# Reshaping a minibinder for a HEAT repeat protein

A surface that mixes oily side chains with charged ones poses a chemical problem: a binder must cover the former without stranding the latter away from water or a partner. This helical site on a HEAT repeat domain-containing protein from Solimonas offered both kinds to a 63-residue minibinder.

Target sequence: MNSILTRLLLDVLRAASAETYLKAQDEALPLAARQYGELAAEAQDNPDPALRIEALELVALLGQADADNLLLACIHGDTESRVAEHAKALLYRLTVARNVMESGQMSEAGLAEHQARRRRRSAEARYRK

Starting binder: SLEEIRKDLKEDSEEGLEFQFEDLVDFLNKKQQKKYRKEMKAAKTKKEMIEVILDVFQQAMSN

Backbone model:
Amino acid sequence: MNSILTRLLLDVLRAASAETYLKAQDEALPLAARQYGELAAEAQDNPDPALRIEALELVALLGQADADNLLLACIHGDTESRVAEHAKALLYRLTVARNVMESGQMSEAGLAEHQARRRRRSAEARYRK
Amino acid sequence: SLEEIRKDLKEDSEEGLEFQFEDLVDFLNKKQQKKYRKEMKAAKTKKEMIEVILDVFQQAMSN
């Protein structure tokens, strides 16, 4: 729990506004990509379910080839219902995203715009009372 | 499969279902979004909410 990646995940969790949350995610993403095995371990094994959720958000944002298997492992293996629910939503979104891309229903730029809108909506909802 | 998704959605809270709906409906065109938002507003039970979400998922996968 003393890794730099864990500290960046804590910065995401502690963010006080949607804009700070989004910036903290952007700061974590390059390291999360370089240390993907550690990101996957944080998503599955971190004792704080809130940190597991934030790790899963980064897994989905990176969208690497094994993201589906990691999400499925959390859906079936995580003891916290809120983590499993979050993983399900991410998996269904990624499944549709891949389909609309591969079928040509949405351009790569259109999908990126969709992802940016979802990120902002999610961040704003997080800080809504 | 759809049956597996339906089973999974039964375990979610209403708040979780609304979140999933918003994530999926955003893939659809404006006319379809208007249709499904109207259907989601009309849903009175979790069962009805789930059926709307499944319809959205199928629409997104078939477009």

All structures and binding changes were computed, and none was confirmed by measurement. Each candidate carried swaps in the binder and was compared with the parent sequence, the best design up to that point.

## Phenylalanine 27 to isoleucine

Phe27, in the binder's second helix, lay against target Arg93, Val96, Ala97, Val100 and His114. With isoleucine there, the complex was predicted to be far less stable. No reliable binding arrangement emerged, suggesting that a smaller, branched side chain could not replace the broad ring.

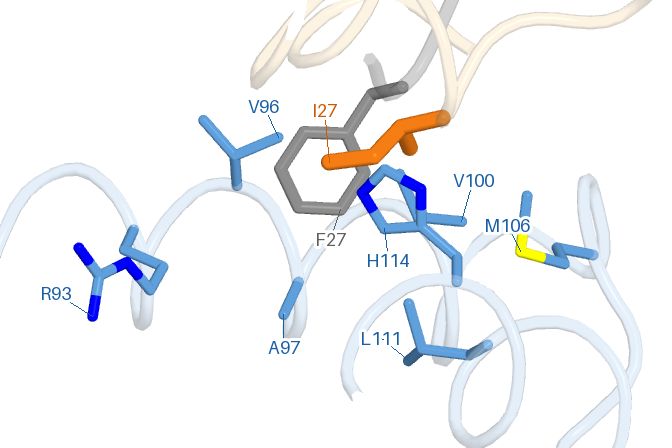
Phenylalanine 27 to isoleucine near target Val96, Val100 and His114, with the old side chain gray, the new one orange and target residues blue. Throughout, dashed lines are the polar contacts of just the one model drawn; the text follows the consensus of the predictions, so the two can differ.

## Phenylalanine 57 to isoleucine

Phe57, in the binder's fourth helix, rested on target Val96. The isoleucine candidate was expected to bind less avidly than the parent sequence. Its placement was uncertain, but hydrophobicity alone seemed insufficient here.

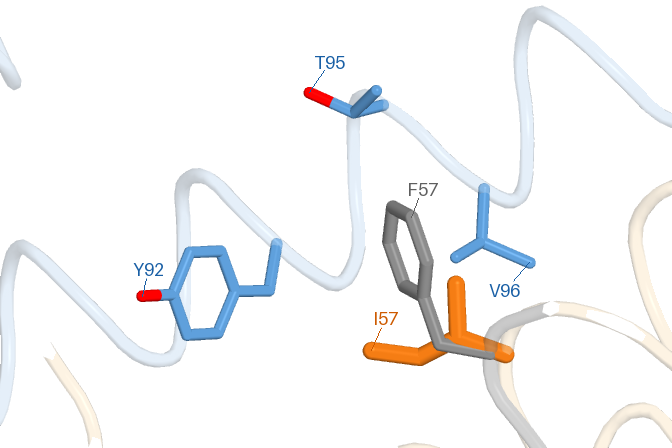
Phenylalanine 57 to isoleucine, with target Tyr92, Thr95 and Val96.

## Aspartate 12 to phenylalanine

Asp12, in a binder loop, formed a salt bridge with target Lys88 but pressed against the similarly charged Glu85. Predicted affinity improved greatly with phenylalanine, and this candidate became the parent sequence. The ring covered target Glu85 and Ala89, while binder Asp8 took up a salt bridge to Lys88. The swap probably replaced repulsion with useful packing.

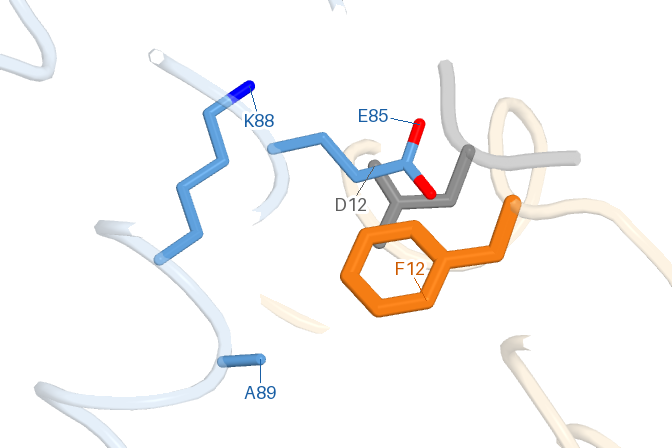
Aspartate 12 to phenylalanine, with target Glu85, Lys88 and Ala89.

## Phenylalanine 27 to serine

Binder Phe27 now touched target Met106 as well as its earlier partners. Following the swap to serine, the modelled complex was much less stable. The binder found no convincing position, plausibly because a small polar residue left the oily patch uncovered.

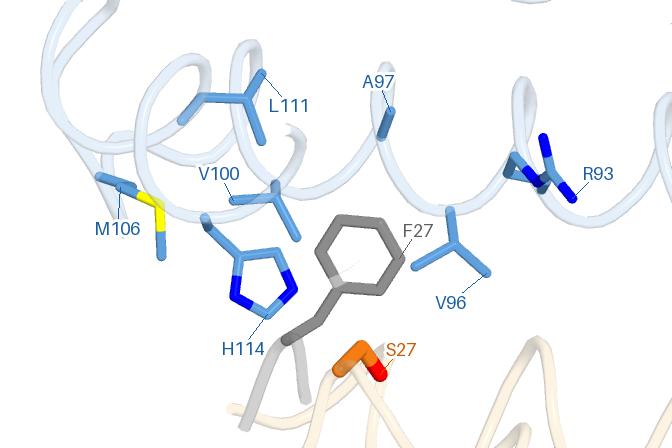
Phenylalanine 27 to serine, with target Val96, Ala97, Val100 and Met106.

## Aspartate 23 to asparagine and phenylalanine 27 to lysine

In the binder's second helix, Asp23 formed salt bridges with target Arg118 and Arg121, while Phe27 covered the patch around Val96. The double swap was expected to bind far less avidly than the parent sequence. No dependable complex was obtained. Removing an acid and adding a base near arginines could both have hurt, but their effects were not separated.

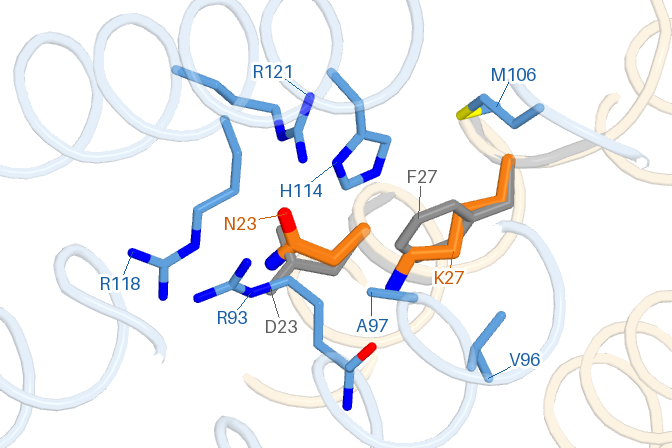
Aspartate 23 to asparagine and phenylalanine 27 to lysine, laid onto the parent's pose, with target Val96, Arg118 and Arg121.

## Aspartate 26 to asparagine

Asp26, also in the binder's second helix, touched target His114 and paired with Arg117. Predicted affinity fell sharply with asparagine. The amide only grazed target His114 and Arg121, and the salt bridge was gone. Since the two side chains are similar in size, the lost charge was the likely cause.

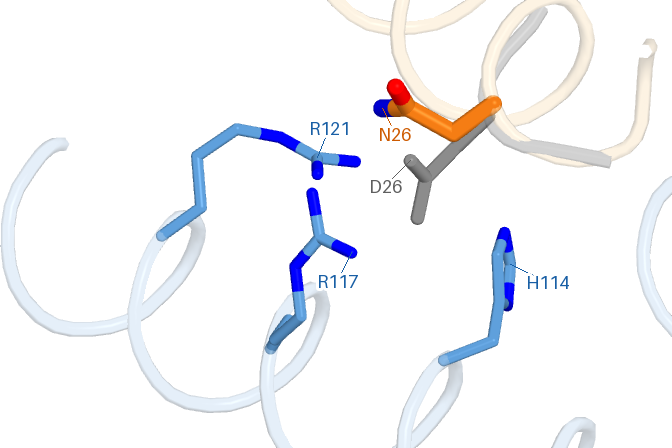
Aspartate 26 to asparagine, with target His114, Arg117 and Arg121.

## Alanine 60 to phenylalanine

Ala60, in the binder's fourth helix, touched target Val96, and its backbone hydrogen-bonded to Asn99. Phenylalanine made the computed complex far less stable. The ring reached target Val96 and Val100, but the hydrogen bond vanished and binder Met61 lost contact with target Thr95 and Val96. So much bulk may have displaced the helix.

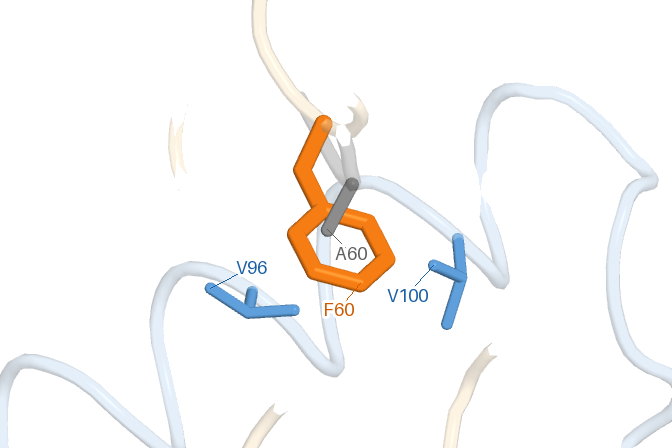
Alanine 60 to phenylalanine, with target Val96 and Val100.

## Aspartate 8 to glutamate

Asp8, in the binder's first helix, paired with target Lys88 and hydrogen-bonded to Tyr92. The glutamate candidate was expected to bind about as avidly as the parent sequence, which stayed in place. Glu8 lost Tyr92 but kept the salt bridge, which apparently sufficed here.

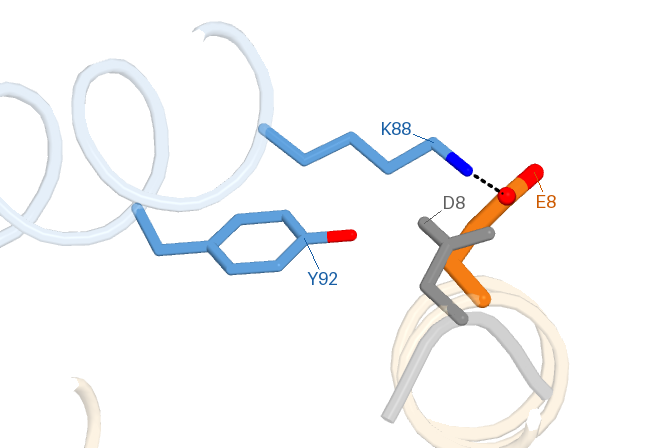
Aspartate 8 to glutamate, with target Lys88 and Tyr92.

## Phenylalanine 12 to methionine and aspartate 23 to phenylalanine

Binder Phe12 covered target Glu85 and Ala89, and binder Asp23 paired with target Arg118 and Arg121. Together, the swaps greatly diminished predicted affinity. Without a trustworthy model of the complex, neither the lost ring nor the lost charge could be singled out.

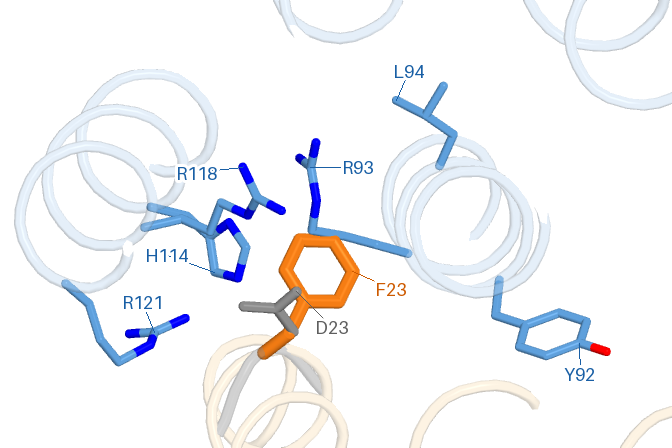
Aspartate 23 to phenylalanine in this double swap, laid onto the parent's pose, with target Arg93, Arg118 and Arg121.

## Phenylalanine 19 to glutamate

Phe19, in the binder's second helix, leaned on target Arg121 and Ser122. With glutamate, the complex was predicted to be more stable, giving a new parent sequence. Glu19 made no lasting target contact, though binder Glu22 and Asp26 gained hydrogen bonds to target Arg121 and His114, respectively. An acid may simply have suited this arginine-rich neighbourhood better.

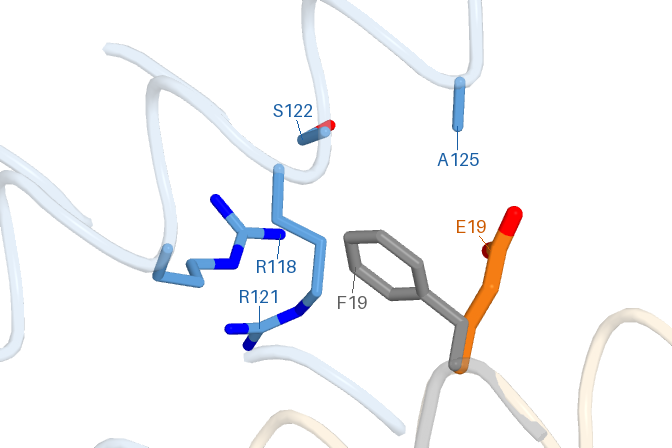
Phenylalanine 19 to glutamate, with target Arg118, Arg121 and Ser122.

## Aspartate 23 to phenylalanine and aspartate 26 to glutamate

Binder Asp23 paired with target Arg118 and Arg121, and binder Asp26 engaged target His114 and Arg117. This candidate was expected to bind much less avidly than the parent sequence. Phe23 lay against target Arg93, His114 and Arg118, while Glu26 bridged to Arg117, Arg118 and Arg121. These plausible contacts did not explain the decline.

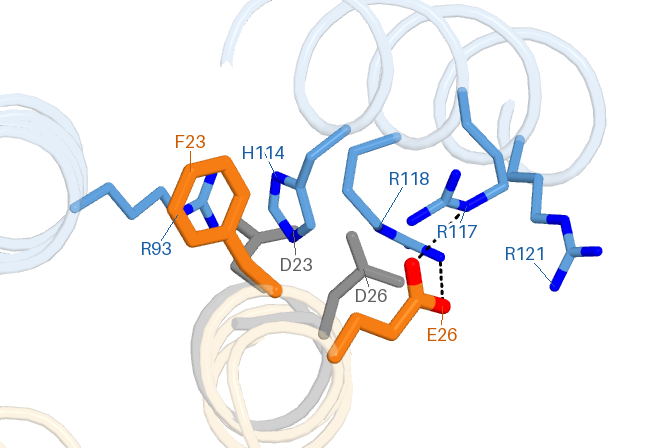
Aspartate 23 to phenylalanine and aspartate 26 to glutamate, with target His114, Arg117, Arg118 and Arg121.

## Aspartate 23 to phenylalanine

Here only binder Asp23, the partner of target Arg118 and Arg121, changed. Predicted affinity dropped steeply. The ring touched target Arg93, Arg118 and Ser122, and binder Glu22 lost its hold on Arg121. In this parent sequence, the new packing seemingly could not repay the lost salt bridges.

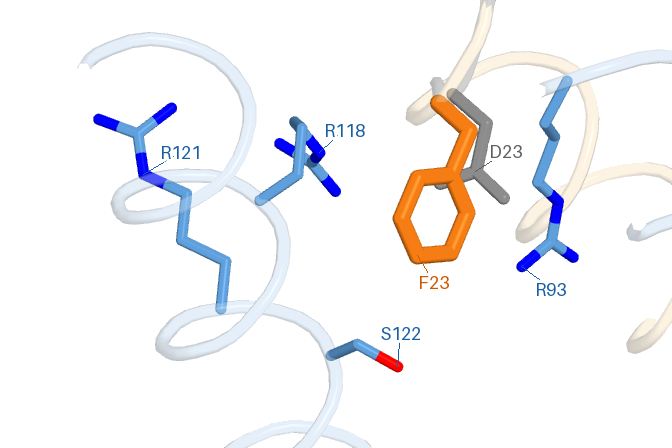
Aspartate 23 to phenylalanine, with target Arg93, Arg118, Arg121 and Ser122.

## Glycine 16 to aspartate and glutamine 20 to phenylalanine

In the binder's second helix, Gly16 scarcely reached target Glu85, and Gln20 touched Ala89. Following both swaps, the modelled complex was more stable, and the pair was carried forward. Phe20 covered target Ala89 and Tyr92, while Asp16 sat near the like charge of Glu85. Aromatic packing may have outweighed repulsion, but neither swap was tested alone.

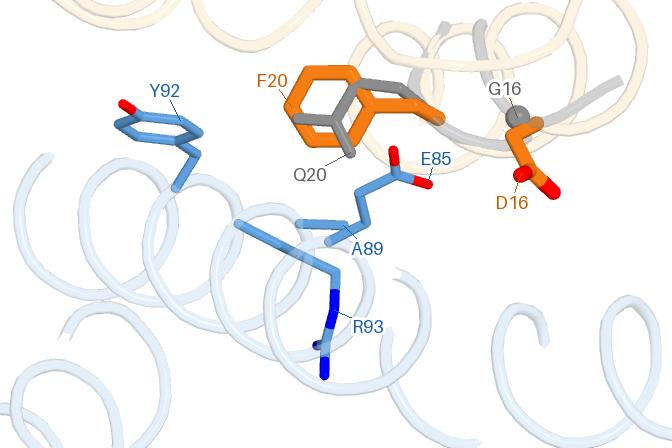
Glycine 16 to aspartate and glutamine 20 to phenylalanine, with target Glu85, Ala89 and Tyr92.

## Aspartate 8 to glutamate and phenylalanine 20 to tyrosine

Binder Asp8 engaged target Lys88 and Tyr92, and binder Phe20 covered target Ala89 and Tyr92. The candidate was expected to bind far less avidly than the parent sequence. Tyr20 kept the same partners, whereas Glu8 touched only Lys88, with no salt bridge. Glutamate had been tolerated earlier, so the added hydroxyl, the lost bridge or both might have been responsible.

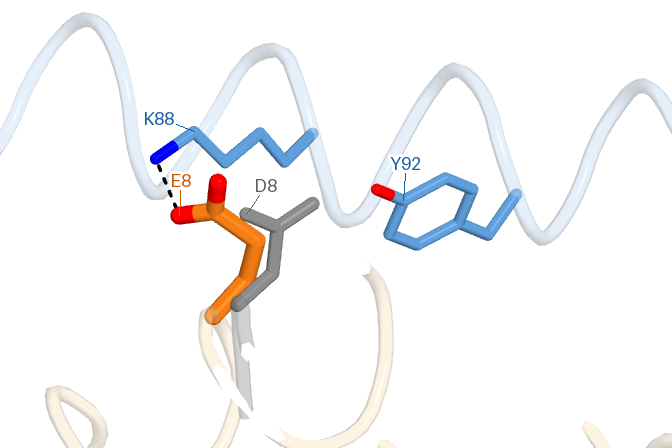
Aspartate 8 to glutamate in this double swap, with target Lys88 and Tyr92.

## Aspartate 23 to phenylalanine alongside Asp16 and Phe20

Binder Asp23 still paired with target Arg118 and Arg121. With phenylalanine, predicted affinity was roughly retained, and the parent sequence was kept. The ring now met target Arg93, Val96 and His114, while binder Phe12 gained contact with target Lys88 and Tyr92. This packing may have offset the missing salt bridges, so the swap's cost appeared to depend on its neighbours.

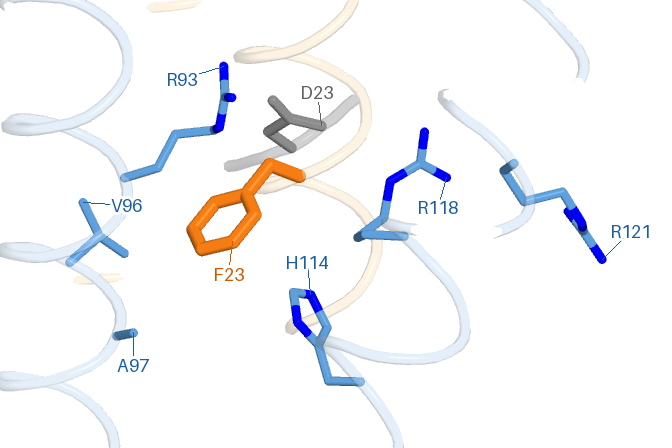
Aspartate 23 to phenylalanine, with target Arg93, Val96, His114 and Arg118.

## Phenylalanine 57 to threonine

Binder Phe57 still rested on target Val96. With threonine, the computed complex was much less stable. Thr57 hardly reached the valine. As with isoleucine, the shorter side chain probably could not fill the ring's space.

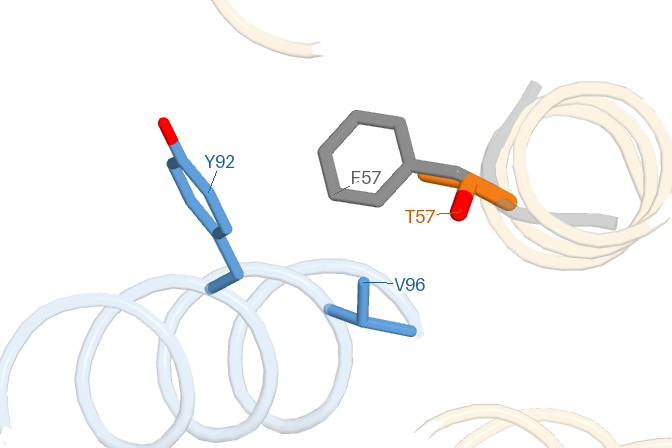
Phenylalanine 57 to threonine, with target Tyr92 and Val96.

## Asparagine 63 to threonine

Asn63, at the binder's tip, touched Gln105 in a target loop and made a backbone hydrogen bond to it. The threonine candidate was expected to bind about as avidly as the parent sequence and was not adopted. Thr63 also touched and hydrogen-bonded to Gln105, suggesting that either small polar residue served.

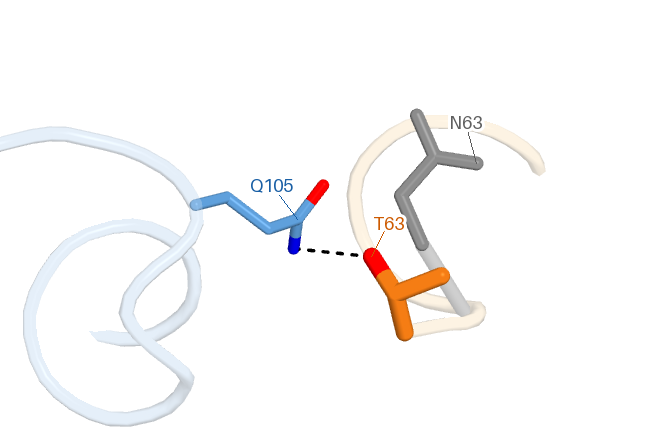
Asparagine 63 to threonine, with target Gln105.

## Alanine 60 to valine

The backbone of binder Ala60 hydrogen-bonded to target Asn99. Predicted affinity improved with valine, and the swap was kept. The backbone now bonded to target Gln105. Farther away, binder Glu11 paired with target Lys88, and binder Phe12 reached Lys88 and Tyr92. Modest bulk may have reseated the binder where phenylalanine was too large.

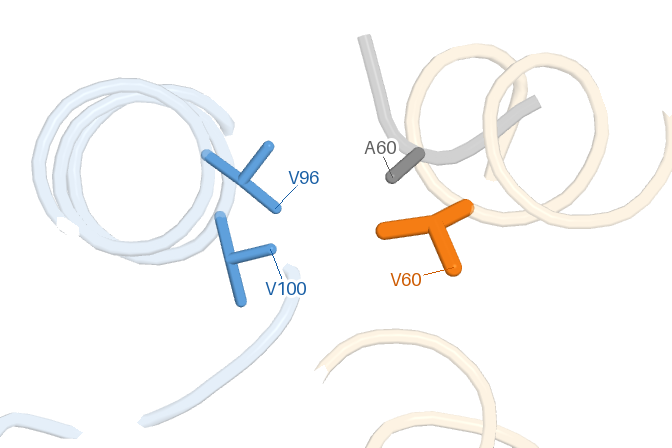
Alanine 60 to valine, with target Val96 and Val100.

## What the target asks of a binder

The best design combined Phe12, Asp16, Glu19, Phe20 and Val60, and was predicted to bind far better than the starting binder.

Final sequence: SLEEIRKDLKEFSEEDLEEFFEDLVDFLNKKQQKKYRKEMKAAKTKKEMIEVILDVFQQVMSN

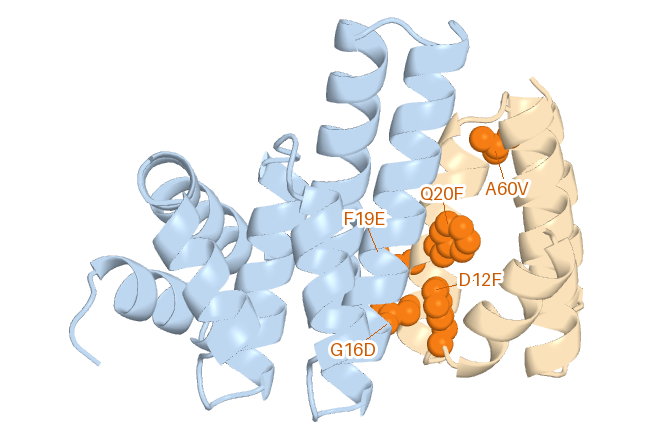
The final complex, with the target pale blue, the binder pale orange and side chains that differ from the start as orange spheres.

The predictions favored aromatic rings along the target's nonpolar stretch: binder Phe27 over Val96, Ala97 and Val100, Phe57 on Val96, and Phe12 over Ala89 and Tyr92. Binder Phe20 also covered Tyr92, although its benefit was never separated from that of Asp16.

Around those rings, the models favored binder acids facing target bases: Asp8 at Lys88, Asp26 at Arg117, and Glu19 and Asp23 at Arg118. Phenylalanine at binder position 23 broke even only once Asp16 and Phe20 were present. Position 60 preferred valine, while position 63 accepted asparagine or threonine.

The predictions argued against shrinking binder Phe27 or Phe57, neutralizing Asp26, restoring aspartate at position 12 or placing a large ring at position 60.